User: The target is a NEAT domain-containing protein from Virgibacillus.

Target sequence: MTIINVDEGTYAIKIQAMKKNEDEPSAMASFLSESAIIENQAGSLSLIITLLDAKTITGFQVKNQAGEEINAFDKRLNEEANTRDEVFKIDELTTSLGSRVQYEAVYQGQKIQGDEELRLIFVEESLEKVN

Starting minibinder: NEEEEEREERRLERELRRVAKQMRALRREYEAYRAQSGGSPEERRRYYKRYKAKHSRLLKRHVELFVELMALRLKRGENSF

Predicted structure:
Amino acid sequence: MTIINVDEGTYAIKIQAMKKNEDEPSAMASFLSESAIIENQAGSLSLIITLLDAKTITGFQVKNQAGEEINAFDKRLNEEANTRDEVFKIDELTTSLGSRVQYEAVYQGQKIQGDEELRLIFVEESLEKVN
Amino acid sequence: NEEEEEREERRLERELRRVAKQMRALRREYEAYRAQSGGSPEERRRYYKRYKAKHSRLLKRHVELFVELMALRLKRGENSF
Repeated sequence: MTIINVDEGTYAIKIQAMKKNEDEPSAMASFLSESAIIENQAGSLSLIITLLDAKTITGFQVKNQAGEEINAFDKRLNEEANTRDEVFKIDELTTSLGSRVQYEAVYQGQKIQGDEELRLIFVEESLEKVN
Repeated sequence: NEEEEEREERRLERELRRVAKQMRALRREYEAYRAQSGGSPEERRRYYKRYKAKHSRLLKRHVELFVELMALRLKRGENSF
């Protein structure tokens, strides 16, 4: 686990959703934008994750350094696109970030629910400043 | 059998990723259109309706694939997401 240095400003960085305990893509990968946004304003870091199916993905948390699950402090629903941006306050950006997801869908008249852990892998070399 | 189920799971995962990629591309195309200044309000409404129709079809397919994948995982007794 390595700390990614983020200067003042707003950046895009590619993410990969991986299974918690295996080096394989998580099923969550299909529900995330390929990039996350990192905002550093005067040393205060925010992580913005975009969920591509807001109706199916009912909850999302990231873990802090102590392993505690943190909810977004701001959730920005786009009903037309069925997407949701979730904004997290983080102390630092690391290459691997523990996460947790809740989902709900209907299959053949039955509700299918889940509450699963995964990892977000940030691709440091993809960090790119945006305006 | 277990081998067939494993192949089916991998196939569903690949299809799910393919549809997600198509949805992201469609979103980028629409955002590029919106960034251009031009077109009448009527033209912009027609473009949006076409985009929305395509998006709705892809989203429906995406949800169907995801549900199928989760049902297979439950059948196989998998707890890894």

Advisor: All structures and binding outcomes here are computer predictions, not measurements.

User: Sort H55K/M70L into one of three bins: stronger binder, weaker binder, or no change.

Advisor: No change is predicted, so the start remains the baseline. On the binder's second helix, K55 loses the histidine's hydrogen bond to the backbone of target A81, while L70 rests on target Y103 as methionine did. That bond seems dispensable.

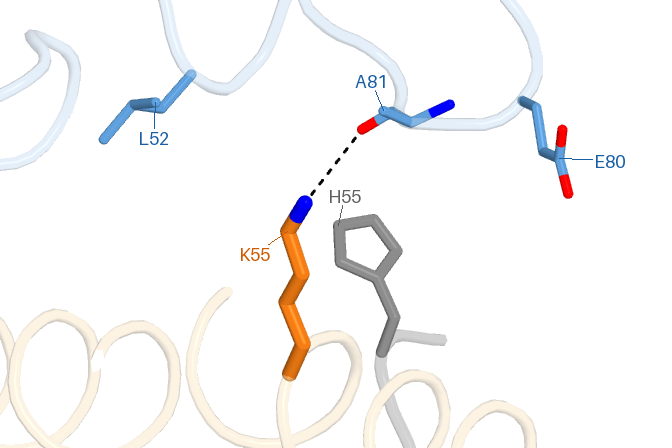
H55K near target L52, E80 and A81, with the old side chain gray, the new one orange and target residues blue. Only one of the repeated predictions is pictured each time, with dashes for its possible hydrogen bonds; the text follows the consensus of the predictions, so the two can differ.

User: I only have budget for mutations that improve binding. Does V67I/S80P qualify?

Advisor: It doesn't; predicted binding goes down. V67 lay against target V106 and Y107, and S80, in the binder's tail loop, grazed target K19 and E22. Proline may restrict the loop, but the variant has no reliable pose to show it.

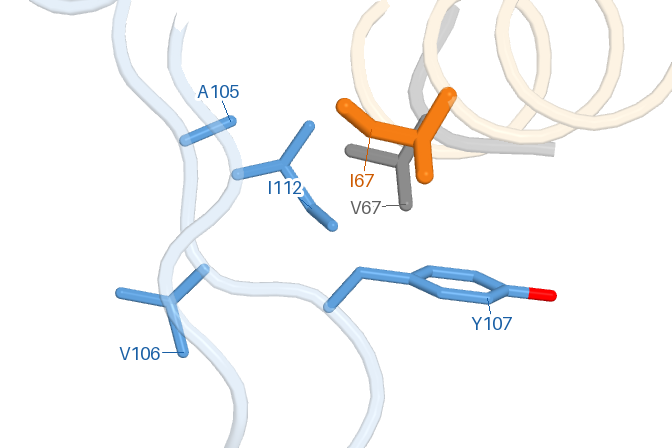
V67I beside target A105, V106, Y107 and I112.

User: Tell me if Y48H/M70V compromises binding.

Advisor: No, modelled binding is intact, and the baseline stays. H48 lets go of target E80, but binder K52 forms a salt bridge there, perhaps compensating. V70 keeps target Y103 and adds I112, so this position appears to accept several hydrophobic side chains.

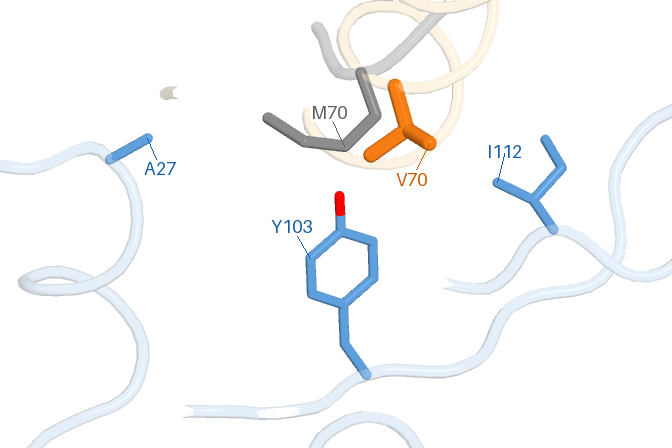
M70V with target A27, Y103 and I112.

User: Is H62L/F66D stronger, weaker or unchanged?

Advisor: Weaker, by prediction, with no dependable pose. On the second helix, H62 hydrogen-bonded to the backbone of target S30, and F66 sat against target F31, T56 and Y103. Leucine cannot make that bond, and aspartate would bring charge into a largely hydrophobic patch. Either could be responsible.

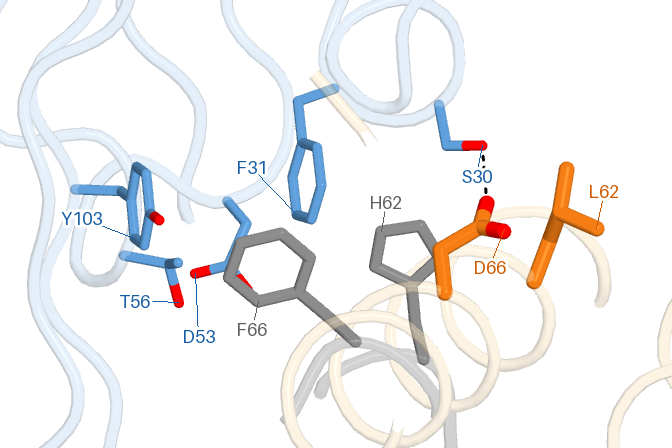
H62L/F66D among target S30, F31, D53, T56 and Y103.

User: Does S80D/F81I earn a place in my budget?

Advisor: It does; predicted binding goes up, making this the baseline. Where serine made only glancing contact, D80 hydrogen-bonds to the backbone of target K20 and N21, despite the like charge of E22 nearby. I81 keeps the phenylalanine's contacts with target M28, Y103 and E116 and adds a backbone bond to A27. Together they probably anchor the tail better.

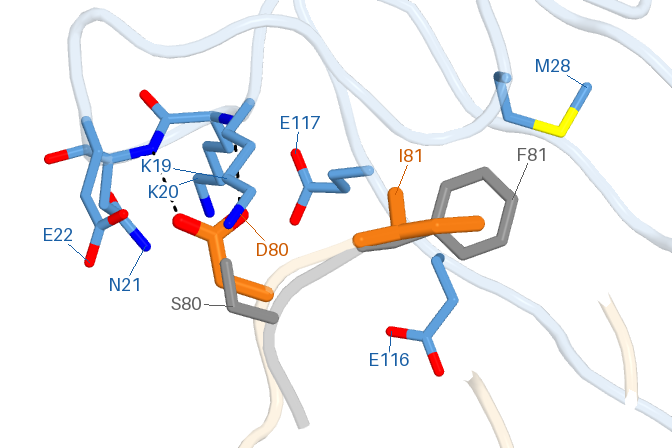
S80D/F81I near target K19, K20, N21, E22, M28 and E116.

User: Does R24H/R27E/F66L/I81A compromise binding?

Advisor: Yes, severely in the prediction, which yields no trustworthy pose. R24, on the first helix, had a salt bridge with target E34, while R27 only brushed L52. F66 and I81 both lay on target M28 and Y103, and shrinking them plausibly leaves gaps, though the four mutations can't be separated.

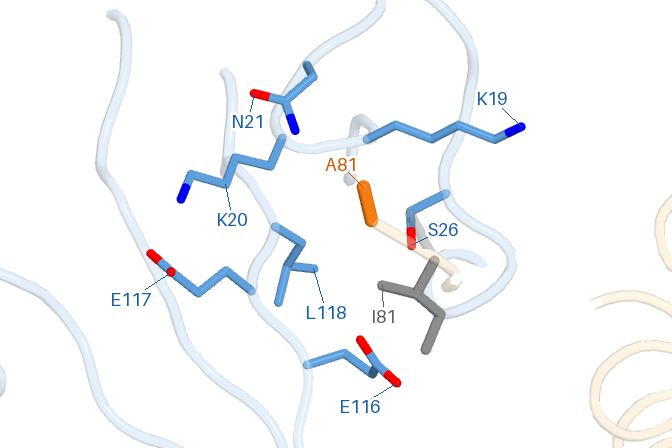
I81A laid onto the earlier design's pose, near target K19, S26, E116 and L118.

User: Which bin does L16I/A20F/R24K/R27K fall into?

Advisor: Weaker binder, as computed. Along the first helix, L16 touched target A27, A20 met S30 and R24 paired with E34. Both lysines preserve charge, whereas phenylalanine may be too large for the alanine's place. With no convincing pose, that is a guess.

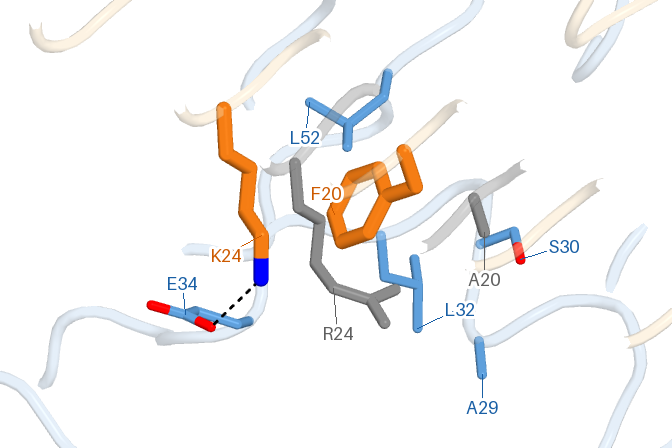
A20F/R24K facing target A29, S30, L32, E34 and L52.

User: Is R10K/E64K worth funding?

Advisor: It is; predicted binding rises sharply, and this becomes the baseline. Neither position had a lasting contact before. Now K10 grazes target E24, and K64 lies against target Y107. Binder R24 also trades its salt bridge with target E34 for hydrogen bonds to the backbone of A29 and L32. Shedding a negative charge may suit this acidic target, though the new contacts look modest for such a gain.

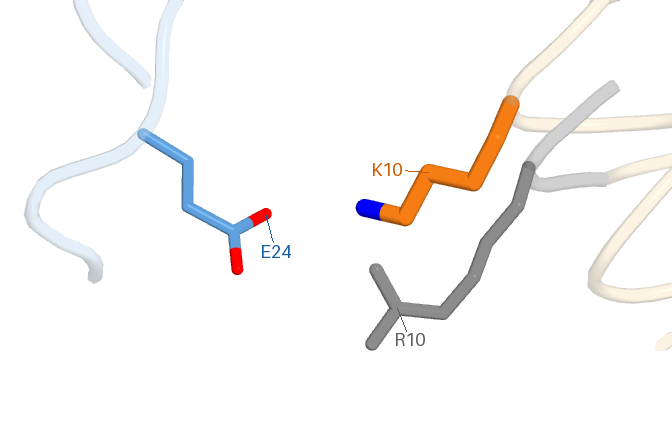
R10K near target E24.

User: Tell me if A71F/D80Q hurts binding.

Advisor: Yes, modelled binding suffers badly. F71, on the second helix, presses on target Q110 and I112, which alanine hardly reached, and Q80 replaces a like-charge encounter with target E22 by a hydrogen bond. Both look helpful, so they don't explain the drop. Binder V67 does lose target A105 and Q110, possibly displaced by the ring.

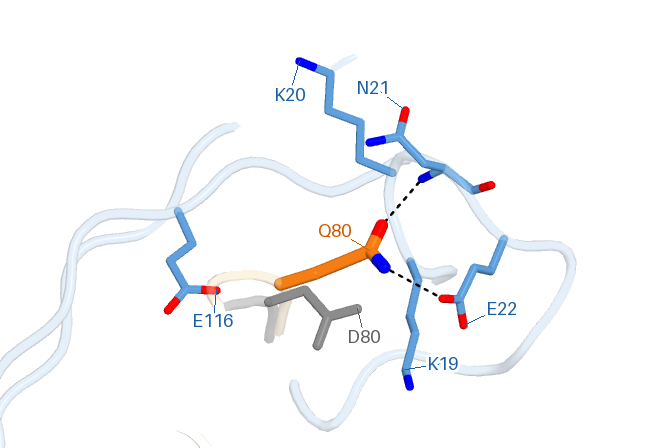
D80Q among target K19, K20, N21, E22 and E116.

User: Stronger, weaker or no change for R34Q/F66L?

Advisor: Much weaker, the prediction says, with no settled pose. Glutamine cannot keep binder R34's salt bridge to target E80, and leucine probably covers less of target F31, T56, Y103 and I112 than F66 did. Both F66L variants fare very poorly, though neither isolates it.

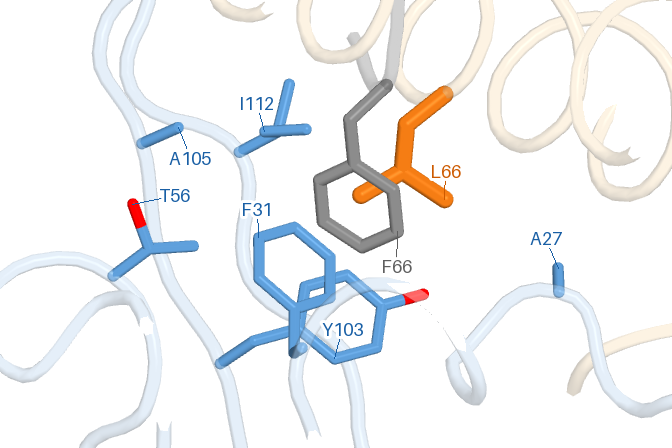
F66L with target F31, T56, Y103 and I112.

User: Would H55Y/K64R qualify for my budget?

Advisor: It wouldn't; expected binding falls steeply. Y55 skims target L52 instead of A81, and R64 rests on Y107 as lysine did. The clearer change is at binder R24, which abandons the backbone of target A29 and L32 and returns to E34. The added bulk may shift how the helices sit.

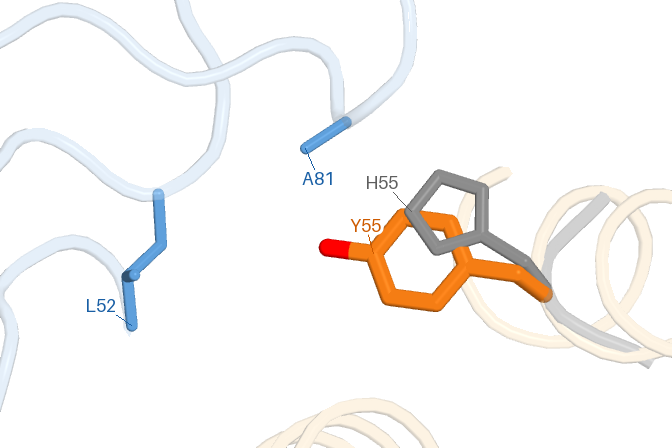
H55Y near target L52 and A81.

User: Is binding compromised by A71F/D80Y?

Advisor: Yes, heavily, according to the prediction. F71 hardly reaches target Q110 and I112 this time, and Y80 leaves target K19 to hydrogen-bond with E22. Binder R24 again loses its backbone bonds. Both A71F variants also remove D80, so I can't tell which matters more.

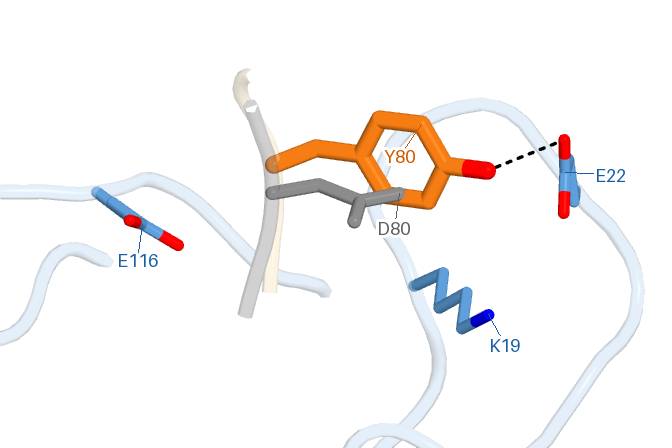
D80Y beside target K19, E22 and E116.

User: How would you sort L16F/F66H?

Advisor: As a far weaker binder in the model, lacking a credible pose. Phenylalanine may crowd target S30, where L16 sat. Histidine keeps a ring at binder position 66, but a smaller, polar one, probably a poor match for target F31, Y103 and I112.

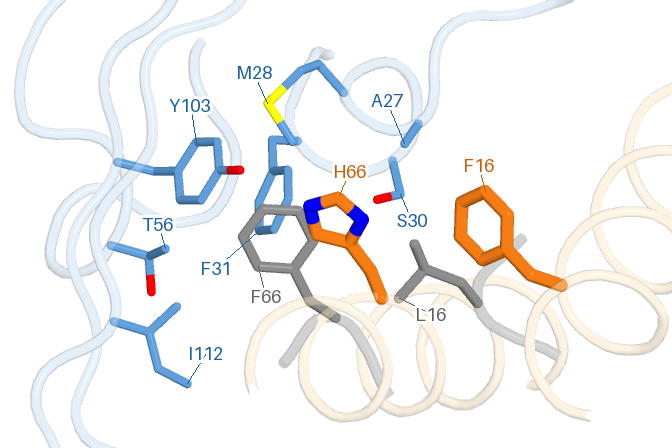
L16F/F66H with target S30, F31, T56, Y103 and I112.

User: Should I spend on R24I/L69R/R73G/D80N?

Advisor: No; predicted binding drops a long way. I24 keeps target L52 but cannot hydrogen-bond to A29 and L32. On the second helix, G73 removes a positive charge near target K19, only for R69 to introduce another. N80 leaves K19 and bonds to target E22. Losing arginine's backbone bonds is one plausible cause.

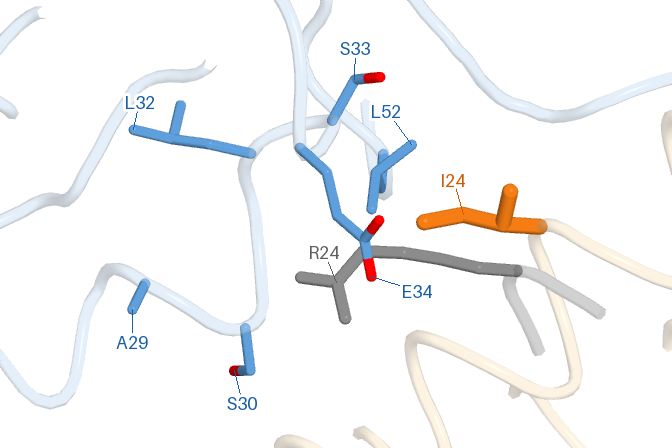
R24I facing target A29, L32, E34 and L52.

User: Tell me if D80N/I81F costs any binding.

Advisor: Yes, computed binding is weaker. N80 stays on target K19 and bonds to E22, while F81 adds contact with target A27 and M28 but loses a backbone bond to E116. Every step replacing D80 fares worse, so its charge may matter near K19, though it never changes alone.

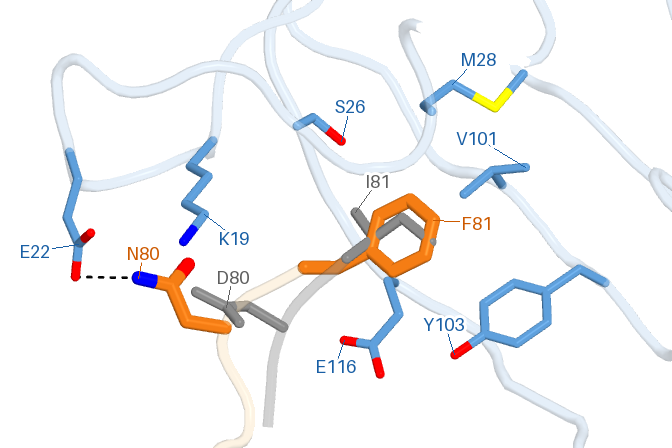
D80N/I81F among target K19, E22, M28, Y103 and E116.

User: Which bin for R17Y/A71L?

Advisor: Stronger binder, by prediction, and the new baseline. R17 had no stable partner, but Y17 reaches from the first helix to lie on target P25 and hydrogen-bond to the backbone of P25 and S26. L71 settles against target Q110 and I112, perhaps filling the space alanine left more comfortably than phenylalanine. Either or both could drive the gain.

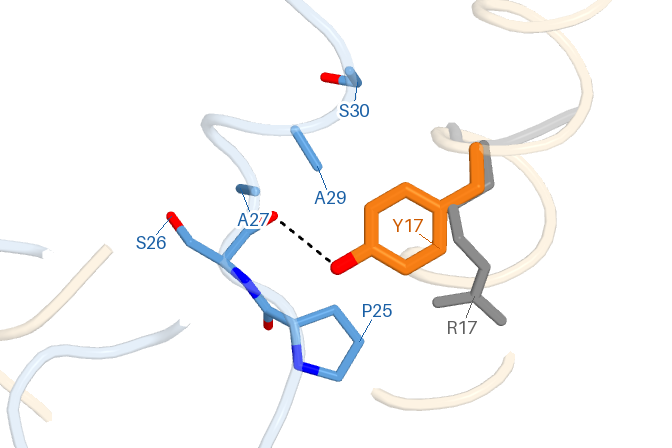
R17Y with target P25, S26 and A27.

User: Does R27N/Y48R/H55N/R73Y make the budget?

Advisor: It does; modelled binding improves, and all four carry into the baseline. R48 turns the tyrosine's hydrogen bond with target E80 into a salt bridge. N55 bonds to the backbone of target A81, which histidine had only grazed. Y73 removes the positive charge near target K19, and N27, like the arginine, remains peripheral by L52. Better charge matching may contribute.

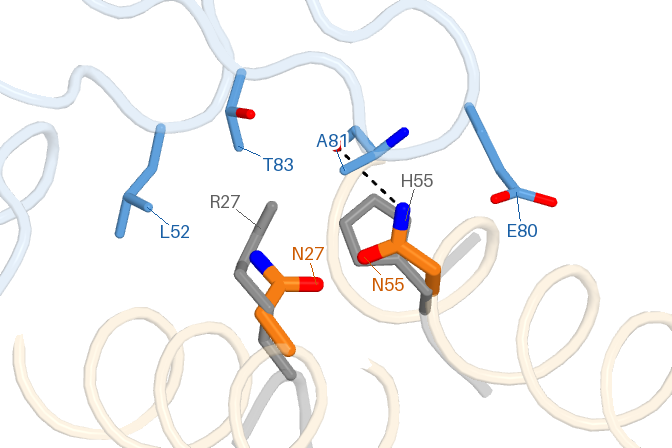
R27N/H55N near target L52, E80, A81 and T83.

User: Does K10I/A20V/V67I/L69F harm binding?

Advisor: Yes, greatly, in the prediction. I10 loses a faint contact with target E24, V20 and I67 keep their predecessors' partners, and F69 gains a firmer contact with target A27. However, binder Y17 loses both backbone bonds and M23 leaves target L52. Extra bulk may push the first helix out of position.

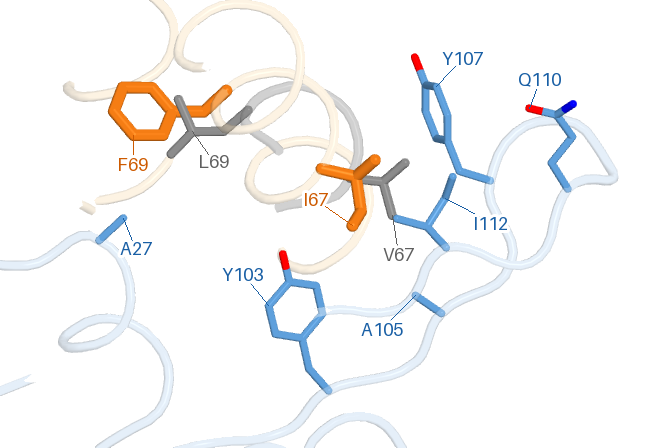
V67I/L69F with target A27, A105, Y107 and I112.

User: Stronger, weaker or unchanged with R48V/Y51R?

Advisor: Essentially unchanged, as predicted, so the baseline holds. V48 still touches target E80 but forfeits the salt bridge, which binder R44 takes over. R51 reaches the backbone of target A81, where tyrosine had leaned on E80. The partners at this site seem interchangeable.

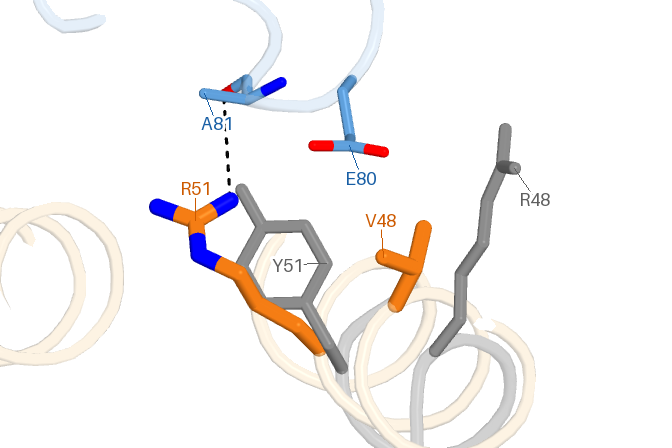
R48V/Y51R beside target E80 and A81.

User: Which design is best overall, and what does this target want?

Advisor: The best is the baseline reached with R27N/Y48R/H55N/R73Y, which also carries S80D/F81I, R10K/E64K and R17Y/A71L. It is predicted to bind far better than the start, with a confidently modelled interface.

Final sequence: NEEEEEREEKRLERELYRVAKQMRALNREYEAYRAQSGGSPEERRRYRKRYKAKNSRLLKRHVKLFVELMLLYLKRGENDI

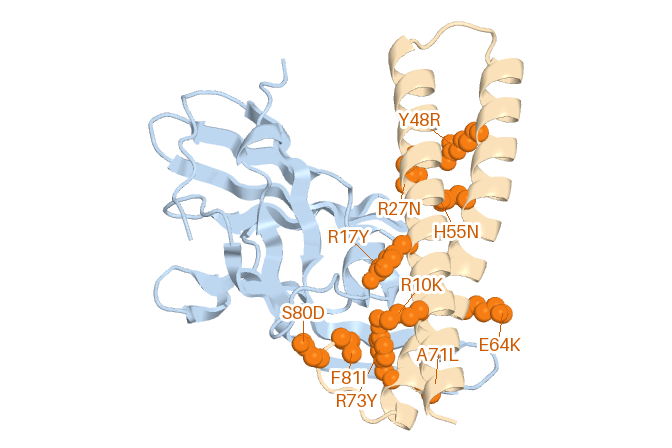
The whole final complex, with the target pale blue, the binder pale orange and side chains that differ from the start as orange spheres.

The predictions favor a hydrophobic center on the binder's second helix: phenylalanine at 66 against target F31, Y103 and I112, valine at 67, a medium hydrophobic side chain at 70 and leucine at 71. Lysine at 64 lies on target Y107.

Around that center, they favor side chains that hydrogen-bond to the target's backbone: binder Y17 to P25 and S26, R24 to A29 and L32, H62 to S30, and D80 to the loop at K20 to E22, with I81 beside it covering Y103. Target E80 suits a positive or hydrogen-bonding partner, which several binder positions can supply.

They disfavor smaller or polar replacements for F66, losing R24 or D80, phenylalanine at 71, and extra bulk at 16 and 20 facing target S30. Because every step combines mutations, these preferences remain inferences.